# Reshaping a nanobody against a Bacillus WGR domain-containing protein

The target was a WGR domain-containing protein from Bacillus, possibly just one domain of it. The binder was a 122-residue nanobody.

Target sequence: MIHQYEIDFSVVYGGKEKGLQSAIIPANSLEEANKKLKSEVKRRFGKCYVRIHTANLYVSEDSRYAIV

Starting nanobody: QVQLQESGGGLVQPGGSLRLSCSASGSSFIIYKMGWYRQALGKQRELVANIDRGGNANYIDSVKGRFTISRDNAKNMVYLQMNSLKPEDTAVYFCNARASYRDSSDIIYHYWGQGTQVTVSS

Folding the sequences together gives this model.
């Protein structure tokens, strides 16, 4: 079953850590989400290292979080 | 990638006003949906307002009529005008840039600033 995962990460470029980022990624598991993120960030932004800080199941606003 | 820097936070009395600014540098600013989020002590981060590249704004109910988001694409700035402030508005306010890319449009990226503290108390 496909779930949404929110992953907080940073990109290390030339030895320097750049900016706080997060991504929302559809995947079957947290492991798949992490692998997909690393692959996509490297493909899109080139020679960089992805440092994952946290990764959690993303819950829609109508199930756990107010928008709200 | 984009880097975001917030400013304009501070201490204000109930009923007062503040104007937050967010400076964006790096990648092309105009492609992002921009927003303000806030996080009160001990609570989860929540959306406050966002604005698309065409200037269409959305707000959560608790701030409608009091807060106004705007963007200046020429200067790479986003603003949040906060009027009629309440103690419940006390939080760290974060600027946010949201993007997805055509060749991987199922992934949503968020870029965050460091945050600026807003405190509303008598």

All structures and binding effects here were computed, not measured in a laboratory. Residues are numbered sequentially along each chain, not by an antibody scheme.

The site lay along an exposed strand and a neighboring helix. The nanobody's CDR3 loop paired backbone to backbone with the target's Ser22 and Ile24, and reached across to the helix's Lys36, Glu40, Arg43 and Arg44. Each trial mutated the best design so far and was compared with it.

Trial 1. Y101W/I108P changed the binder's Tyr101, which leaned on the target's Arg44, and Ile108, whose backbone hydrogen-bonded to the target's Ile24. With these mutations, predicted affinity slipped. No reliable bound arrangement emerged. Proline lacks a backbone NH and may have disrupted the strand pairing, though the bulkier tryptophan could also have contributed.

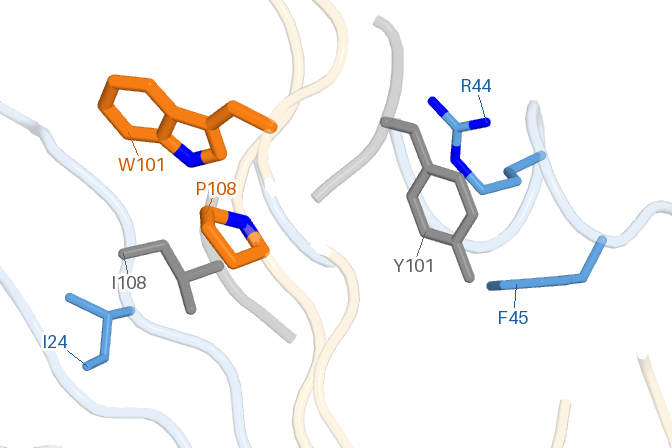
Y101W/I108P overlaid on the earlier pose near the target's Ile24, Arg44 and Phe45, with old side chains gray, new ones orange and target residues blue. Throughout, dashed lines are the polar contacts of just the one model drawn; the text follows the consensus of the predictions, so the two can differ.

Trial 2. Y109N replaced a binder tyrosine resting against the target's Phe9 and Ala23. It was likely a setback. The model could not place the nanobody with confidence, perhaps because a small amide covers this surface less well than a ring.

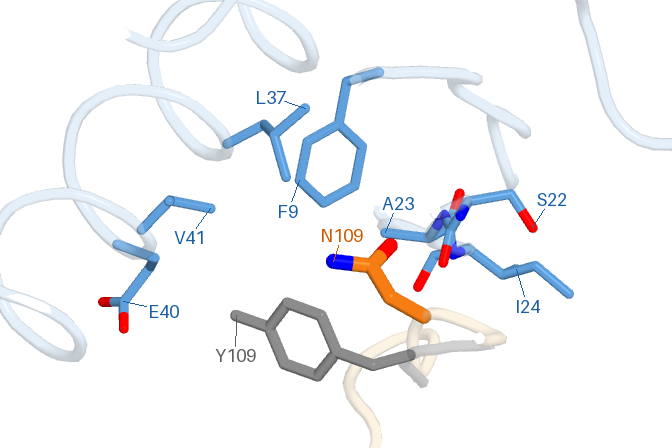
Y109N overlaid on the earlier pose near the target's Phe9, Ala23 and Leu37.

Trial 3. D106S/I107W/Y111E altered the binder's Asp106, which touched the target's Pro26 and formed a salt bridge with Lys36. It also changed Ile107, nestled against the target's Ile25, Lys36 and Glu40, and Tyr111, which lay on the target's Gln21. Per the model, the combination probably impaired recognition. Its placement was uncertain, and lost charge pairing, crowding or lost packing could each have been responsible.

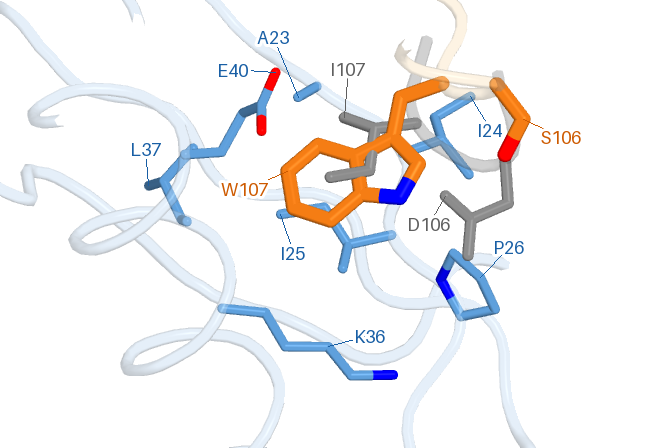
I107W and D106S beside the target's Ile25, Pro26, Lys36 and Glu40.

Trial 4. D106E/Y111D lengthened the binder's acid beside the target's Pro26 and Lys36, and replaced the tyrosine on the target's Gln21. This form was predicted to grip less tightly. No dependable pose was found. Keeping the negative charge at 106 was not enough, possibly because its reach or the ring at 111 mattered.

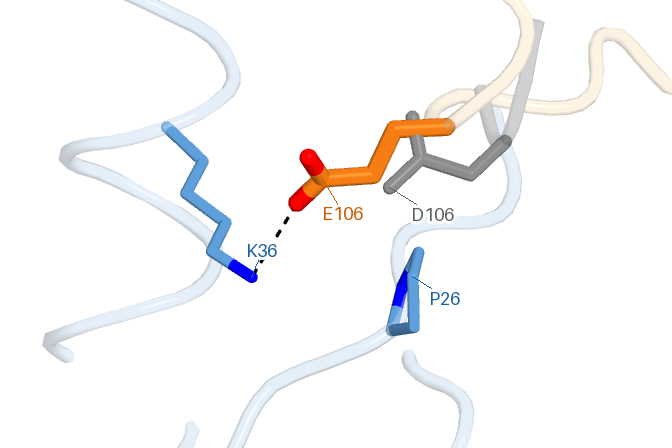
D106E beside the target's Pro26 and Lys36.

Trial 5. Y101E put an acid in place of the binder's ring against the target's Arg44. The result: likely a poorer binder than the best design so far. Glutamate might seem a natural partner for arginine, but no convincing complex formed in the model. The ring's broad surface may have suited this pose better than another charge.

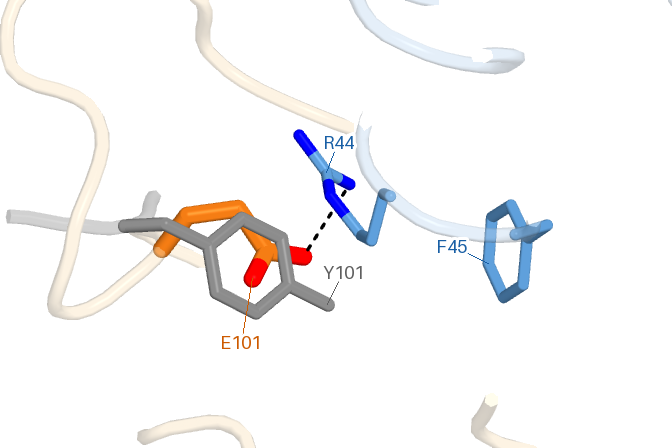
Y101E near the target's Arg44 and Phe45.

Trial 6. Y101S/D103E/D106Q changed the binder's Tyr101 on the target's Arg44, Asp103 in salt bridges with the target's Arg43 and Arg44, and Asp106 by the target's Pro26 and Lys36. Computed affinity fell. The binding mode was unresolved, so the effects of removing a ring, lengthening one acid and neutralizing another could not be separated.

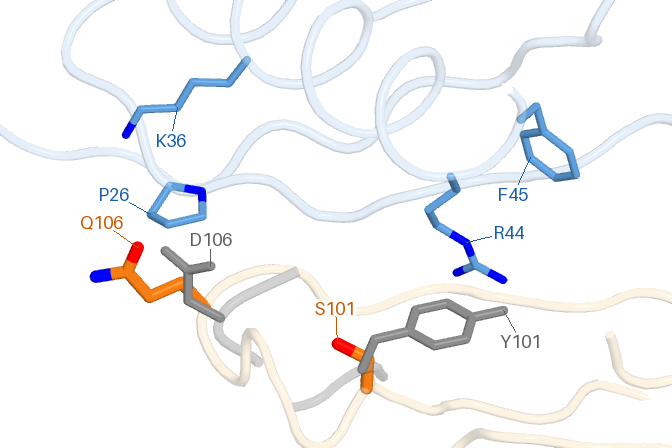
D106Q and Y101S near the target's Pro26, Lys36, Arg44 and Phe45.

Trial 7. I107K introduced a positive charge where the binder's isoleucine met the target's Ile25, Lys36 and Glu40. This was likely a step backward. The model offered no trustworthy pose. Although Glu40 was nearby, the spot probably favored a nonpolar group, and Lys36 may have repelled the new charge.

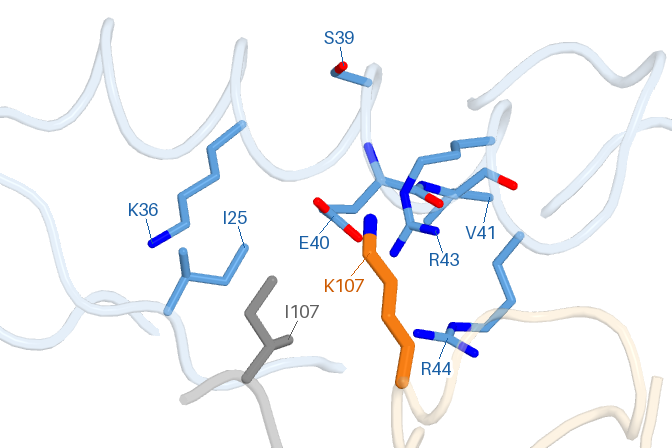
I107K overlaid on the earlier pose near the target's Ile25, Lys36 and Glu40.

Trial 8. S104R/H110K replaced the binder's Ser104, hydrogen-bonded to the target's Arg44, and His110, whose backbone paired with the target's Ser22. Per the model, the pair probably enhanced recognition, and both mutations were carried forward. Lys110 kept the backbone bond, lay against the target's Ser22 and Ile24, and formed a salt bridge with Glu6. Arg104 touched the target's Arg43 despite their like charges.

The pose shifted, bringing the binder's Tyr37 and Arg98 into hydrogen bonds with the target's Glu61 and Tyr58, respectively. Meanwhile the binder's Tyr101 left Arg44, and Asp103 lost its salt bridges and approached the target's acidic Glu40. Lys110's new contacts were a plausible source of the gain, but neither mutation was tested alone.

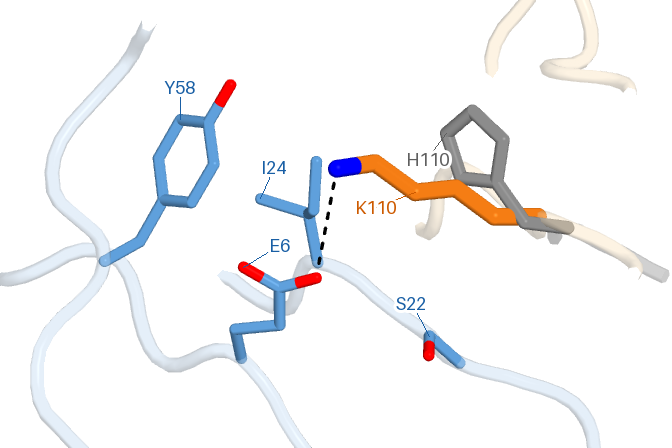
H110K beside the target's Glu6, Ser22, Ile24 and Tyr58.

Trial 9. D103H/Y109F removed the binder's acid near the target's Glu40, along with the hydroxyl of the tyrosine on the target's Phe9 and Ala23. This version was expected to hold the target less tightly. It had no clear docking position. The earlier contacts did not explain this, since the mutations seemed to relieve a repulsion and preserve a ring.

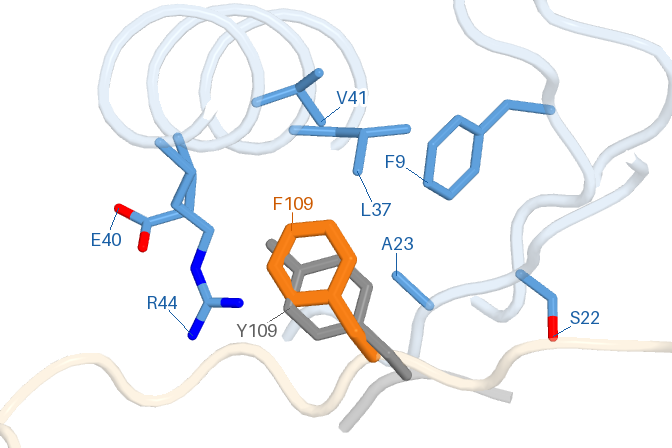
Y109F near the target's Phe9, Ala23, Glu40 and Arg44.

Trial 10. I107W/Y109D/K110H changed the binder's Ile107, now against the target's Ala23, Ile25 and Glu40, and Tyr109, on the target's Phe9 and Ala23. It also reverted Lys110, the partner of the target's Glu6. The verdict: likely a far poorer binder than the best design so far. No credible pose remained, perhaps because the central packing and a salt bridge were disturbed together.

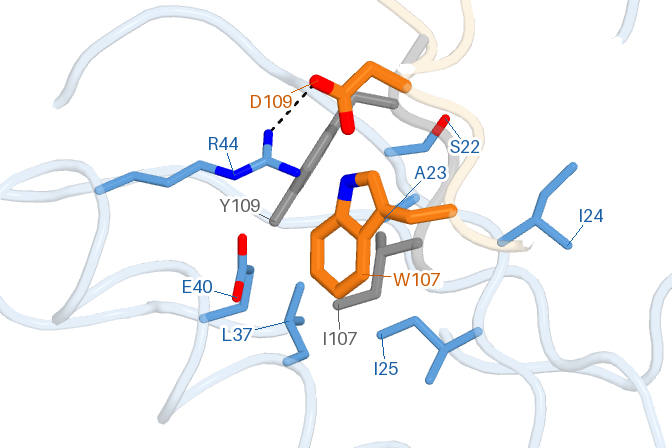
I107W and Y109D near the target's Ala23, Ile25, Leu37 and Glu40.

Trial 11. R104V/Y111A shortened the binder's arginine against the target's Arg43 and its tyrosine against the target's Gln21. Here, modelled affinity dropped. The complex was poorly defined. Any relief from separating like charges may have been outweighed by lost contact surface at either position.

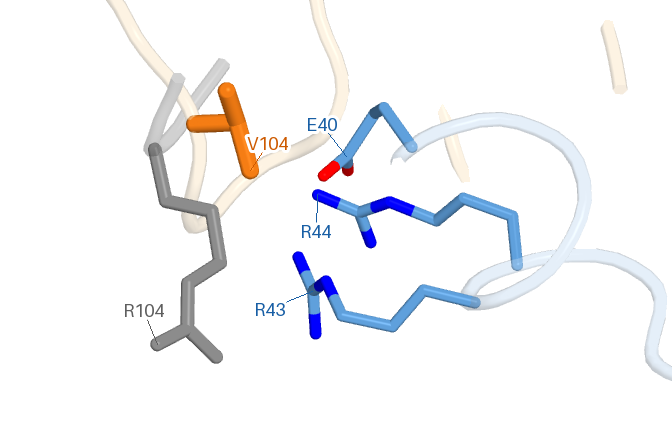
R104V near the target's Glu40, Arg43 and Arg44.

Trial 12. I107R/Y109N/Y111G replaced the binder's side chains lying on the target's Ala23, Ile25 and Glu40 (Ile107), Phe9 and Ala23 (Tyr109), and Gln21 (Tyr111). It was likely a major setback. The model settled on no reliable arrangement. The loop had probably lost much of its nonpolar face, and glycine may have loosened its backbone.

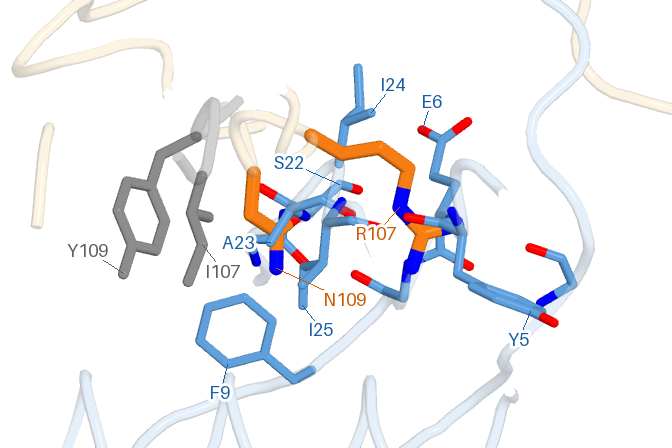
I107R and Y109N overlaid on the earlier pose near the target's Phe9, Gln21, Ala23 and Ile25.

Trial 13. Y109H put a smaller ring where the binder's tyrosine met the target's Phe9 and Ala23. According to the model, it probably improved recognition, and it was kept. His109 instead rested against the target's Arg44 and hydrogen-bonded to it. The binder's Asp103 regained its salt bridge with Arg44, and Arg102 gained a hydrogen bond to the target's Gln4. Histidine may have succeeded where asparagine had not by combining a flat ring with hydrogen bonding.

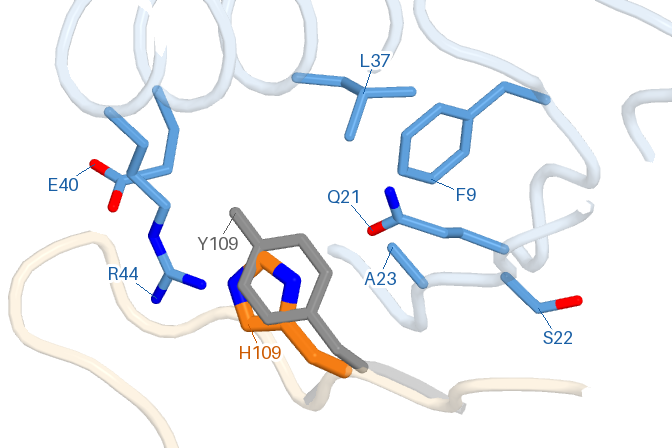
Y109H near the target's Phe9, Ala23, Glu40 and Arg44.

Trial 14. R98F/I107F/H109Y changed the binder's Arg98, which by now only grazed the target's Ile24, Tyr58 and Tyr65, and Ile107, against the target's Ala23, Ile25 and Glu40. It also returned His109, the partner of the target's Arg44, to tyrosine. This form was predicted to grip far more tightly and became the best design so far. Phe98 settled on the target's Ile24, Phe107 spanned Ile25, Pro26, Lys36 and Glu40, and Tyr109 returned to Phe9 and Ala23.

The pose moved again. The binder's Tyr101 recovered its contact with Arg44, Tyr37 pressed against the target's Glu61, and Asn50 hydrogen-bonded to the target's Asp62. The binder's Arg102 and Ser105 lost their contacts with Gln4 and Glu40, respectively. Broader aromatic coverage of the strand probably helped, though no single mutation could be credited.

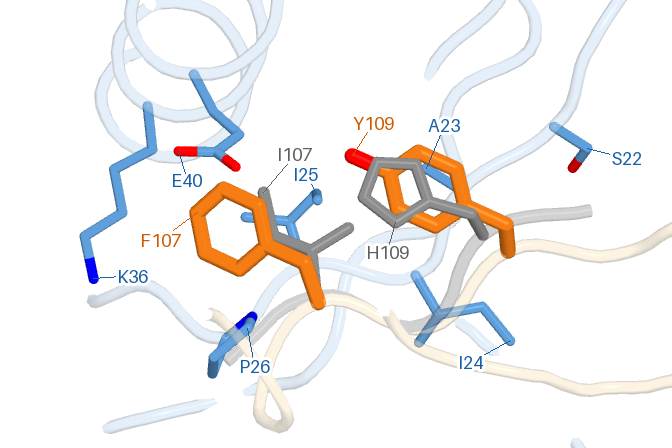
I107F and H109Y beside the target's Ala23, Ile25, Pro26, Lys36 and Glu40.

Trial 15. D103Y replaced the binder's aspartate, which sat near the target's Glu40 and again bridged both Arg43 and Arg44. The outcome: likely a much weaker binder than the best design so far. Tyr103 found no lasting partner, and the binder's Phe107, Tyr109 and Lys110 lost packing against the target's Pro26, Phe9 and Ser22, respectively. New contacts elsewhere, including a hydrogen bond from the binder's Tyr101 to Arg44, did not compensate. In this pose, the salt bridges probably steadied the whole loop.

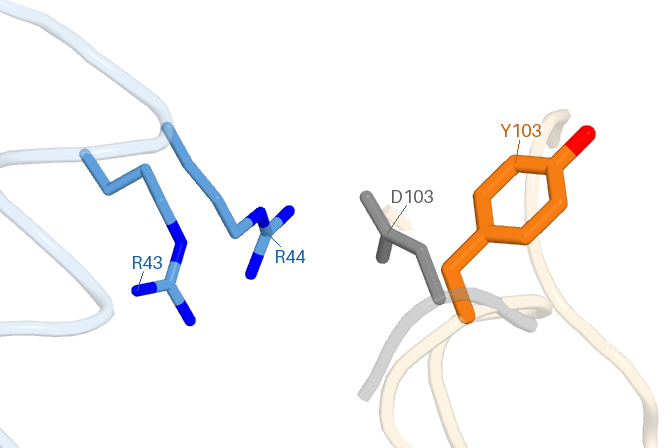
D103Y near the target's Arg43 and Arg44.

Trial 16. N50S/N58D/D106T altered the binder's CDR2 residues Asn50, hydrogen-bonded to the target's Asp62, and Asn58, which only brushed it. It also changed Asp106, against the target's Pro26. With these mutations, predicted affinity fell sharply. Ser50 made no consistent contact and Asp58 put a negative charge beside Asp62, while Thr106 still touched Pro26. The pose shifted, breaking the salt bridge from the binder's Lys33 to Asp62 and pulling Phe107 off Pro26. Disruption around Asp62 was a plausible cause, though the mutations were not separated.

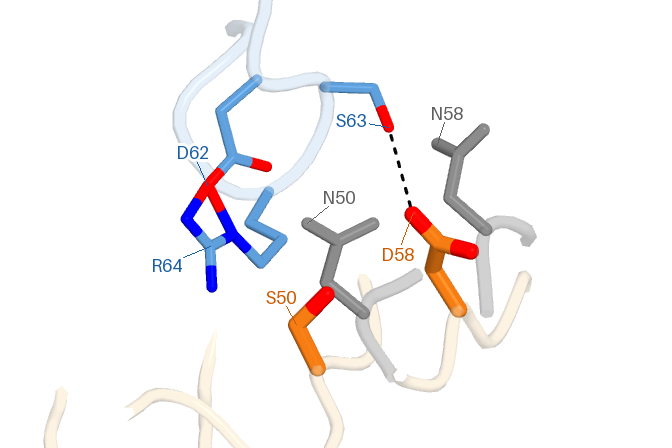
N58D and N50S near the target's Asp62, Ser63 and Arg64.

The best design overall came from trial 14 and carried R98F/S104R/I107F/H110K relative to the start. It was predicted to bind far better than the starting nanobody, with moderate confidence in the modelled interface.

Final nanobody: QVQLQESGGGLVQPGGSLRLSCSASGSSFIIYKMGWYRQALGKQRELVANIDRGGNANYIDSVKGRFTISRDNAKNMVYLQMNSLKPEDTAVYFCNAFASYRDRSDFIYKYWGQGTQVTVSS

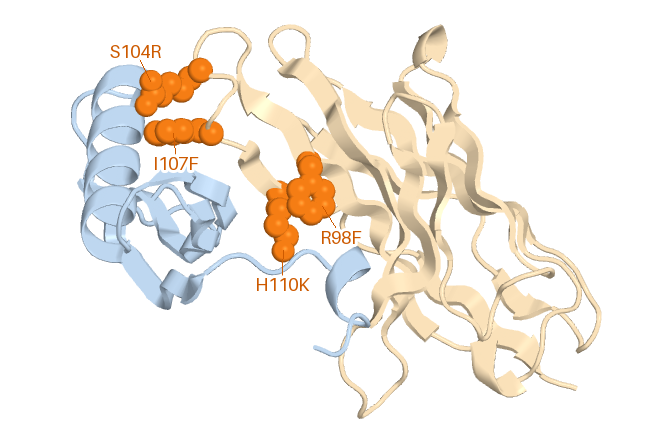
The final complex, with the target pale blue, the binder pale orange and side chains that differ from the start as orange spheres.

For this target, the predictions favor a CDR3 whose backbone at 108 and 110 pairs with the target's Ile24 and Ser22, flanked by aromatic side chains. In the best combination, the binder's Phe98 covered Ile24, Phe107 lay over Ile25 and Pro26, and Tyr109 met Phe9 and Ala23. Histidine also served at 109 in an earlier pose.

Around that core, they favor complementary partners: the binder's Asp103 for the target's Arg43 and Arg44, Tyr101 against Arg44, Lys110 for Glu6, Tyr37 for Glu61, and Lys33 and Asn50 for Asp62. Single mutations argue against glutamate at 101, tyrosine at 103, lysine at 107 and asparagine at 109. Tryptophan at 107, proline at 108, loss of Tyr111 and an acid facing Asp62 also look best avoided, though each was tested only alongside other mutations.